The target is a GNAT family N-acetyltransferase from Alphaproteobacteria.

Target sequence: MTVTISKTSDIDACHKLRMVVFVEEQKVPVEEEIDDLDDISTHLLAKGVDGAALGTARIYEVGEIGKIGRVCVVKSQRGTGLGARLIEACLAELRQRPHLKQAKLGAQNHAIGFYERFGFRVIGEEYLDGGIPHHDMVLDL

Starting binder sequence: RRRRKYYFLAFEYIDERGRERRLYILLIFVEDENGRFVPPLIMIWTITEGGITDLYREVFRRRSR

Backbone model:
């Protein structure tokens, strides 16, 4: 099955994916999942050949840092490499912005090894986000 | 900024081929100038083997002028 990843203006598709993964599956309160950062973010969407939404991520800027967040894929696509492709697409977009020096994300503890494969390194101490332990991770662009 | 209320609902149903599916509904209500919450957005969708499948989307606008 061919999957394409591109920037999108279809925020509704991104929200539907995030509702299923973060709100239903991970029990994030819906009012915490939707925030004002969506308006300033670039959103990426992975679509199958029939146009069905399969995964999403968003990126936004804080000073010289490109933040990656809201990374999720539908259950049927987990373990297929689609998550990695979404991160690669996020990094590719951030690298096109010459004022940015680093990419940064908050990783759930179980995902740290996944992000390390891209060159991210853990910084700082563990913290809770939505009641789930996280670490910030950075990558030099 | 006007306050918002979000209602997210998930229901199980059996499709025409006997498969268990989930129906998702997102309702967004926005506070109007009189303090009443009115719906600007309703989305209804399901998830199949091929991903998100949209069933319904409505954007409600109050006519003002």
């Amino acid at each position: 099955m061919t999957v394409t990843i591109s920037k999108t203006s279809d925020i509704d598709a991104c929200h539907k994916l995030r509702m299923v993964v973060f709100v239903e599956e991970q029990k994030v309160p819906v009012e915490e999942e939707i925030d004002d950062l969506d308006d300033i973010s670039t959103h990426l969407l992975a679509k199958g050949v029939d146009g069905a939404a399969l995964g999403t991520a968003r990126i936004y800027e804080v000073g010289e840092i490109g933040k990656i967040g809201r990374v999720c894929v539908v259950k049927s696509q987990r373990g297929t490499g689609l998550g990695a492709r979404l991160i690669e697409a996020c990094l590719a977009e951030l690298r096109q912005r010459p004022h940015l020096k680093q990419a940064k994300l908050g990783a759930q503890n179980h995902a740290i090894g996944f992000y390390e494969r891209f060159g991210f390194r853990v910084i700082g101490e563990e913290y809770l986000d939505g009641g789930i332990p996280h670490h910030d991770m950075v990558l030099d662009l | 900024r006007r306050r918002r209320k979000y209602y997210f609902l998930a229901f199980e149903y059996i499709d025409e081929r006997g498969r268990e599916r989930r129906l998702y509904i997102l309702l967004i209500f926005v506070e109007d100038e009189n303090g009443r919450f009115v719906p600007p957005l309703i989305m209804i969708w399901t998830i199949t083997e091929g991903g998100i499948t949209d069933l319904y989307r409505e954007v409600f606008r109050r006519r003002s002028r």

All structures and effects on binding described here are a model's predictions, not measurements.

## Candidate 1

How would you characterise the impact of the binder swap L41R on the bound state? It is predicted to be stabilised, so this candidate becomes the template, the design on which further swaps are made. On the binder's third strand, leucine only grazes target D12. Arginine forms a salt bridge with D12 and a hydrogen bond to target H15, which probably outweighs binder R57 losing its own bridge to D12.

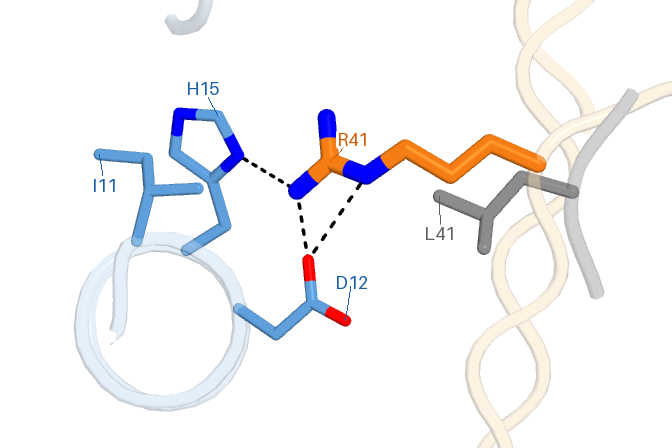
L41R beside target I11, D12 and H15, with the old side chain gray, the new one orange and target residues blue. Dashes in these pictures mark polar contacts in a single prediction; the text counts only contacts that most of the models share.

## Candidate 2

Does binding survive M43R intact? No, it is predicted to weaken, and the template keeps M43. This third-strand methionine rests against target D12 and K16. Arginine preserves that packing and adds a salt bridge to D12. However, binder R41 already pairs with D12, and another positive charge beside target K16 may cost more than it returns.

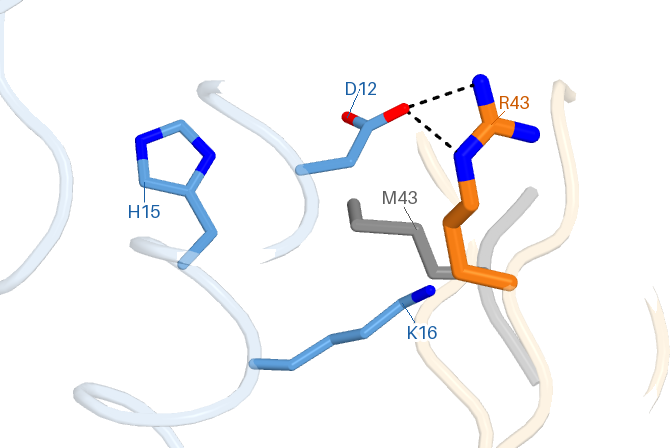
M43R with target D12, H15 and K16.

## Candidate 3

Compared with the template, does the G51L version bind better? No, modelled binding declines, and glycine stays. This loop residue skims target A52, A53 and L54. Leucine settles against A52, but binder I52 loses its backbone hydrogen bond with target A53. Glycine may permit a loop shape that lines up this bond.

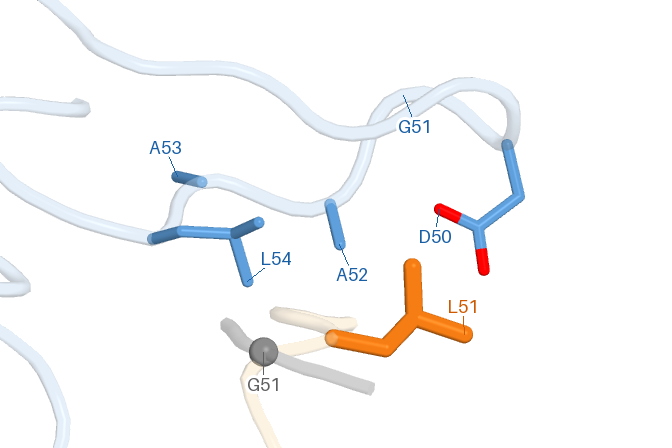
G51L beside target D50, G51, A52, A53 and L54.

## Candidate 4

Would R22A be considered an affinity-maturing change? No, predicted affinity stays about level, and the template is unchanged. Alanine on the second strand gives up the salt bridge to target E24, and binder Y24 also loses its hydrogen bond and packing there. These contacts appear dispensable, although new packing between binder I52 and target A53 could offset their loss.

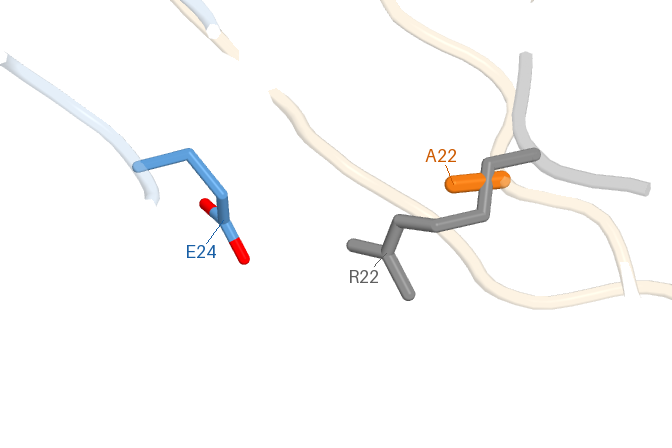
R22A with target E24.

## Candidate 5

What does Y6V/E12P do to the bound state? The model finds it stabilised, and both first-strand swaps enter the template. Valine keeps tyrosine's contacts with target V30 and I34 but lets go of E31. Binder position 12 has no steady target contact before or after. Meanwhile, binder R4 gains packing against target I34, and binder I52 against target A53. The binder may sit more snugly, but neither swap can be credited alone.

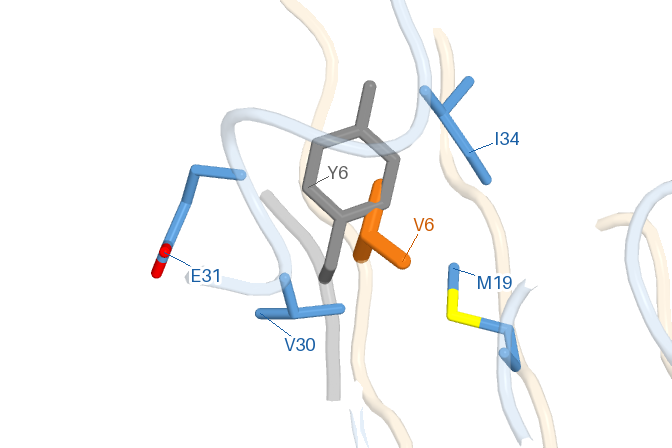
Y6V among target M19, V30, E31 and I34.

## Candidate 6

Does binding come through R41P/W45Q intact? No, it weakens greatly in the prediction, and the pair is dropped. The model cannot place this candidate reliably. Proline removes the side chain that engages target D12 and H15 and may distort the third strand. Glutamine replaces the broad ring lying against target K16, M19 and V20. Either loss could be responsible.

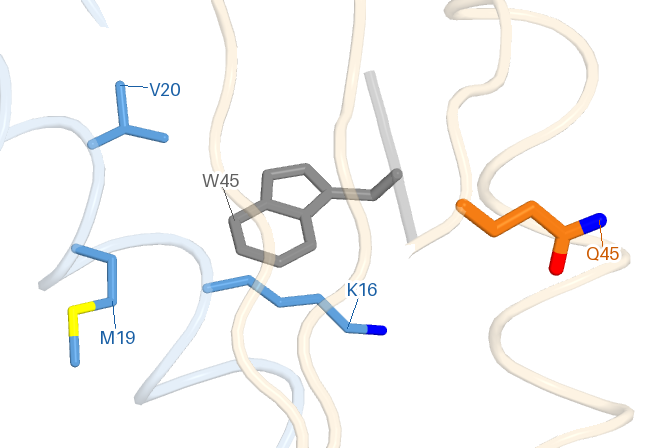
W45Q laid onto the template's pose, with target K16, M19 and V20.

## Candidate 7

Does the G50L/I52V version improve on the template's binding? Yes, predicted binding improves, and both swaps are carried forward. Like glycine, leucine in the loop only brushes target A52 and L54, now reaching D50 too. On the fourth strand, valine retains isoleucine's packing against target K16, L17 and A53, and the backbone bond to A53. Binder I47 moves from target V20 to V74. A better local fit is plausible, though the swaps' separate contributions are unknown.

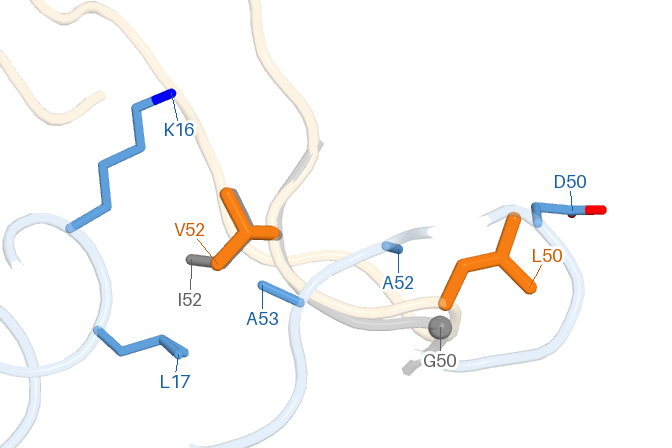
G50L/I52V with target K16, L17, D50, A52 and A53.

## Candidate 8

Would W45N count as affinity maturation? No, computed affinity erodes severely, so W45 stays. No dependable bound arrangement emerges. Small, polar asparagine presumably cannot cover the surface that target K16, M19 and V20 offer to tryptophan. Made alone, this swap points to W45 as an anchor.

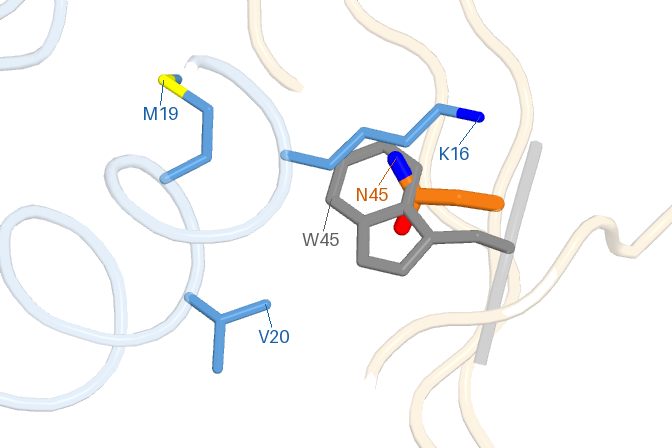
W45N with target K16, M19 and V20.

## Candidate 9

How does F29Y/R41L affect the bound state? It is destabilised in the model, and the template stands. Neither ring at second-strand position 29 makes steady contact with the target. Returning to leucine at 41 removes the salt bridge to target D12 and the hydrogen bond to H15. That is the likelier cause, since the opposite swap helps on its own in candidate 1.

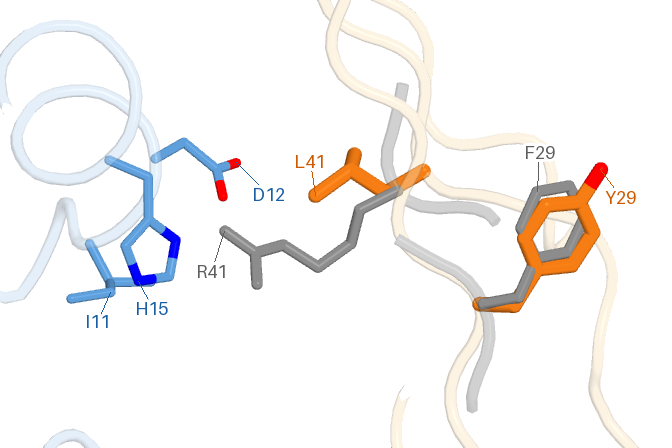
F29Y/R41L with target I11, D12 and H15.

## Candidate 10

Is binding intact after R41H/M43Y? No, it is expected to weaken, and neither swap is kept. Histidine, shorter than arginine and mostly uncharged, has no lasting hold on target D12 or H15. Tyrosine keeps methionine's packing against target D12 and K16 and adds a hydrogen bond to D12, while binder I28 loses contact with target I34. The new bond apparently cannot repay these losses.

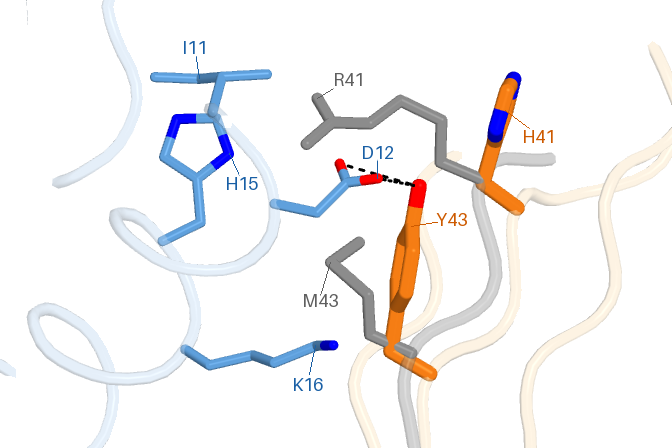
R41H/M43Y beside target I11, D12, H15 and K16.

## Candidate 11

Set against the template, does the L50I/V52S version bind more tightly? No, predicted binding declines sharply, and the template is retained. Binder position 50 still touches the target only lightly. Serine at 52 keeps the backbone bond to target A53 but loses valine's packing against K16, L17 and A53, and the binder shifts. The backbone bond seems to need a nonpolar side chain supporting it, though V52S is not tested alone.

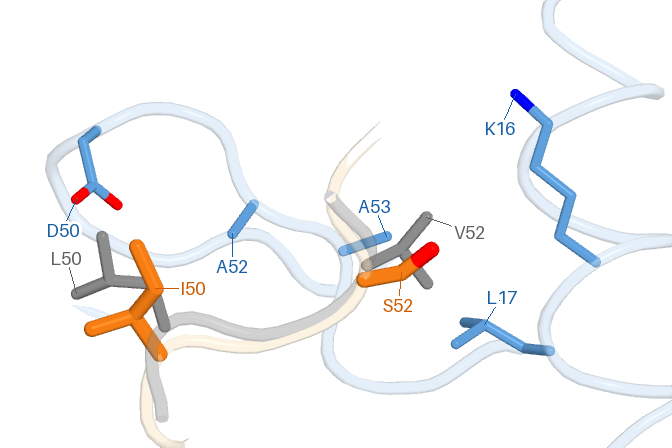
L50I/V52S with target K16, L17, D50, A52 and A53.

## Candidate 12

Is L9Y/E58V an affinity-maturing change? No, modelled affinity is roughly flat, and the pair is not adopted. Position 9 lies on the binder's first strand and 58 on its helix. Neither engages the target steadily before or after, which probably explains why such different side chains are tolerated.

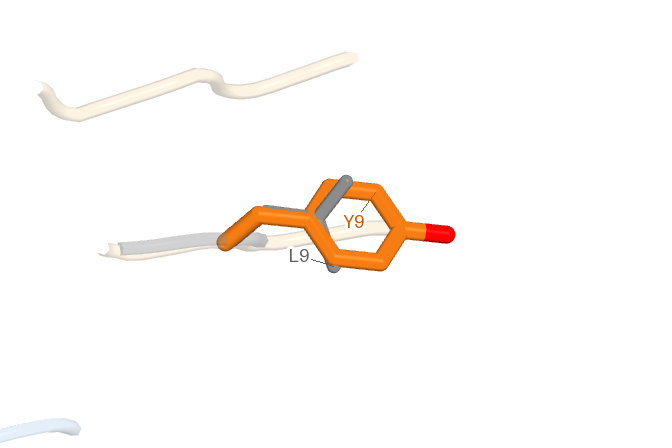
L9Y, with no target residue near enough to be drawn.

## Candidate 13

What is the impact of W45E on the bound state? It is predicted to be strongly destabilised, and tryptophan remains. As with asparagine, the model finds no convincing placement. Glutamate removes the ring covering target K16, M19 and V20. It could in principle pair with K16, but this patch appears to need broad nonpolar contact.

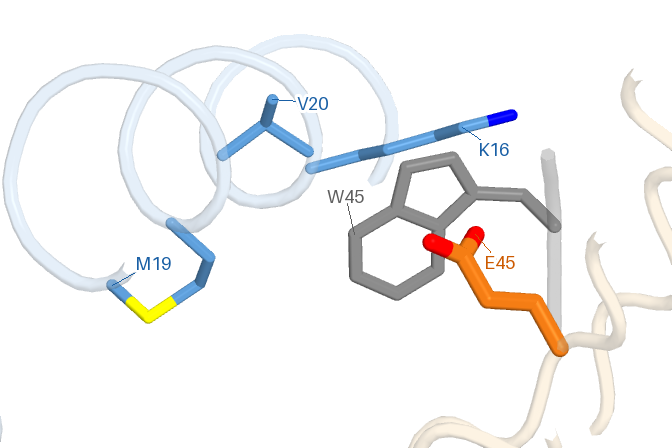
W45E with target K16, M19 and V20.

## Candidate 14

Does binding withstand V52Y/D54E? No, computed binding is much weaker, and both fourth-strand swaps are discarded. Glutamate preserves aspartate's salt bridge to target K16. Tyrosine still leans on K16 but loses valine's packing against target L17 and A53, along with the backbone bond. Binder W45 also leaves target M19, and binder I47 leaves target V74. The bulky ring probably pries this region apart, though D54E may contribute.

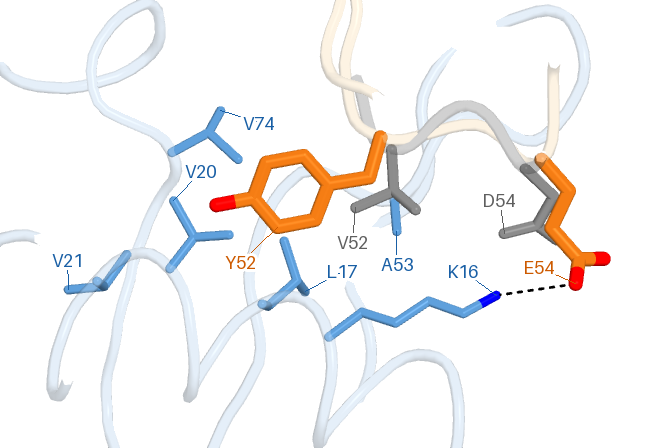
V52Y/D54E among target K16, L17, V20, V21, A53 and V74.

## Candidate 15

Does the F8I/Y24D version bind better than the template? No, predicted binding falls steeply, so the template holds. The model gives no trustworthy pose. In the template, first-strand F8 covers target M19, V23 and E24, while second-strand Y24 lies against target V20 and E24 and hydrogen-bonds to the latter. Removing both rings likely strips away important packing, and aspartate may repel E24. The effects cannot be separated.

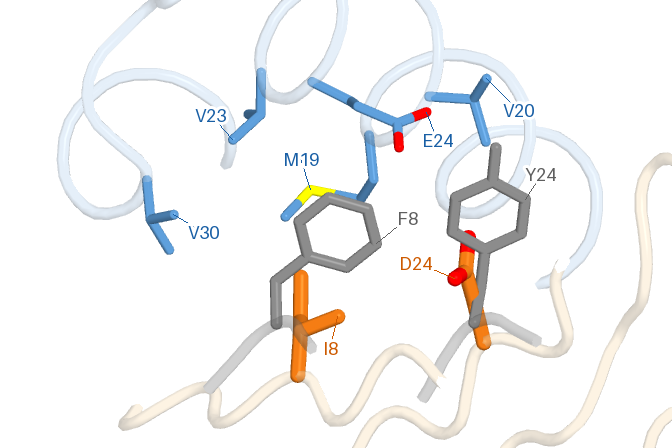
F8I/Y24D laid onto the template's pose, with target M19, V20, V23, E24 and V30.

## Candidate 16

Would R41L/V52I mature affinity? No, it erodes predicted affinity heavily, and neither reversion is kept. Leucine forfeits the bonds to target D12 and H15, although binder R57 regains its bridge to D12. Isoleucine keeps valine's contacts, but binder I47 slips from target V74 back to V20. The drop exceeds that of candidate 9, which also carries R41L, hinting that valine fits position 52 better.

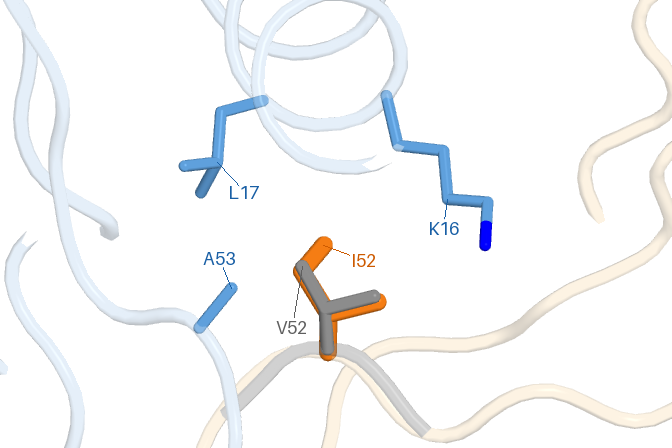
V52I with target K16, L17 and A53.

## Candidate 17

How does the bound state respond to I47M/D54Y? It is greatly destabilised in the model, and the template is unchanged. Methionine on the third strand keeps isoleucine's contact with target V74 and also reaches V20. Tyrosine at 54 trades the salt bridge with target K16 for simple packing. The lost charge pair is the likelier cause, though this candidate alone cannot establish that.

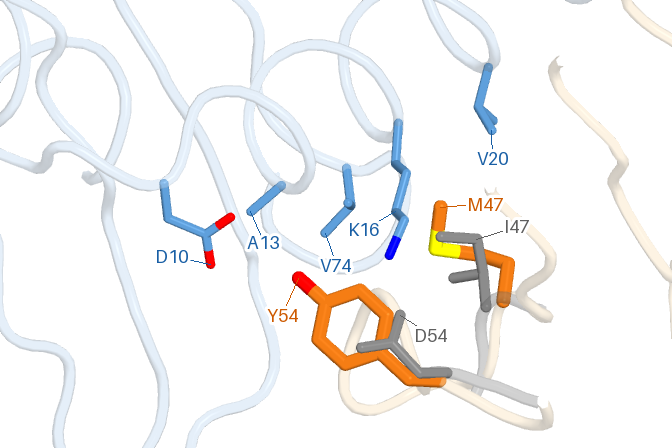
I47M/D54Y with target D10, A13, K16, V20 and V74.

## Candidate 18

Does R22M/R41E leave binding intact? No, it is predicted to weaken, and both arginines stay. Methionine gives up the bridge to target E24, and binder Y24 loses its hydrogen bond there, but similar losses are tolerated with R22A. Suspicion therefore falls on R41E, which replaces the bonds to target D12 and H15 with a negative charge near the acidic D12.

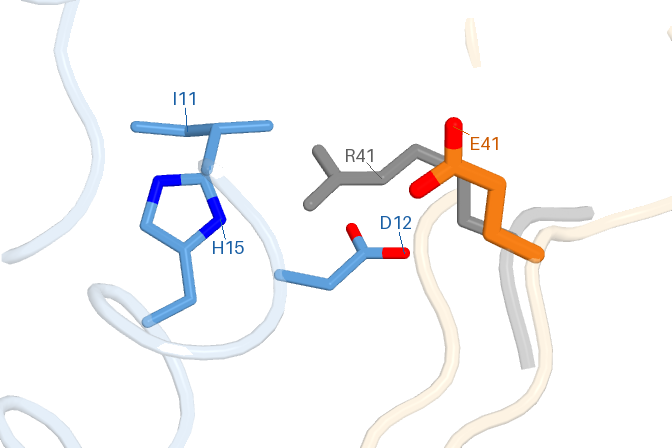
R41E with target I11, D12 and H15.

## Candidate 19

Relative to the template, does the D54Y version have improved binding? No, modelled binding declines drastically, and D54 is retained. The salt bridge to target K16 disappears, and tyrosine scarcely reaches that lysine. Binder I47 moves from target V74 to V20, and a new backbone hydrogen bond from binder E49 to target S76 evidently does not compensate. D54Y could thus account for candidate 17 without I47M.

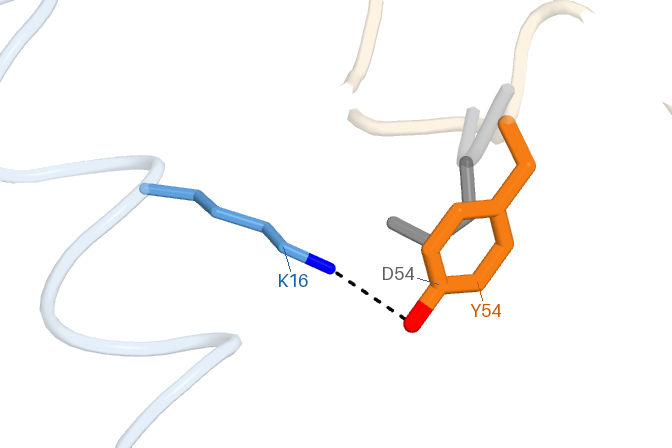
D54Y with target K16.

## What the predictions favor

The best design overall is candidate 7, carrying Y6V/E12P/L41R/G50L/I52V. It is predicted to bind far better than the start, and the model is confident about its interface.

Final binder sequence: RRRRKVYFLAFPYIDERGRERRLYILLIFVEDENGRFVPPRIMIWTITELGVTDLYREVFRRRSR

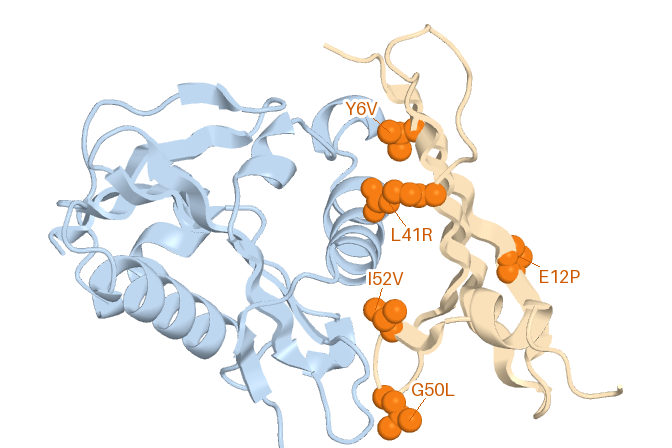
The final complex, with the target pale blue, the binder pale orange and side chains that differ from the start as orange spheres.

The predictions favor binder strands that lay aromatic and other nonpolar side chains across a target helix. The clearest anchor is binder W45, over target K16, M19 and V20. Binder F8 and Y24, tested only together, extend that cover to target V23 and E24. Binder position 52 appears to suit a compact nonpolar residue such as valine, with its backbone bonded to target A53 and glycine preceding it. Binder V6, P12 and L50 come from favorable pairs, so their individual worth is unknown.

Charge is favored at particular sites: arginine at binder 41 for target D12 and H15, and aspartate at binder 54 for target K16. Not every salt bridge pays, since binder R22 seems expendable and methionine outperforms arginine at 43.

The predictions argue against smaller polar or acidic residues at binder 45, losing arginine at 41, tyrosine at 54 and leucine at 51. On the less direct evidence of paired swaps, they also disfavor serine or tyrosine at 52 and removing the rings at both 8 and 24.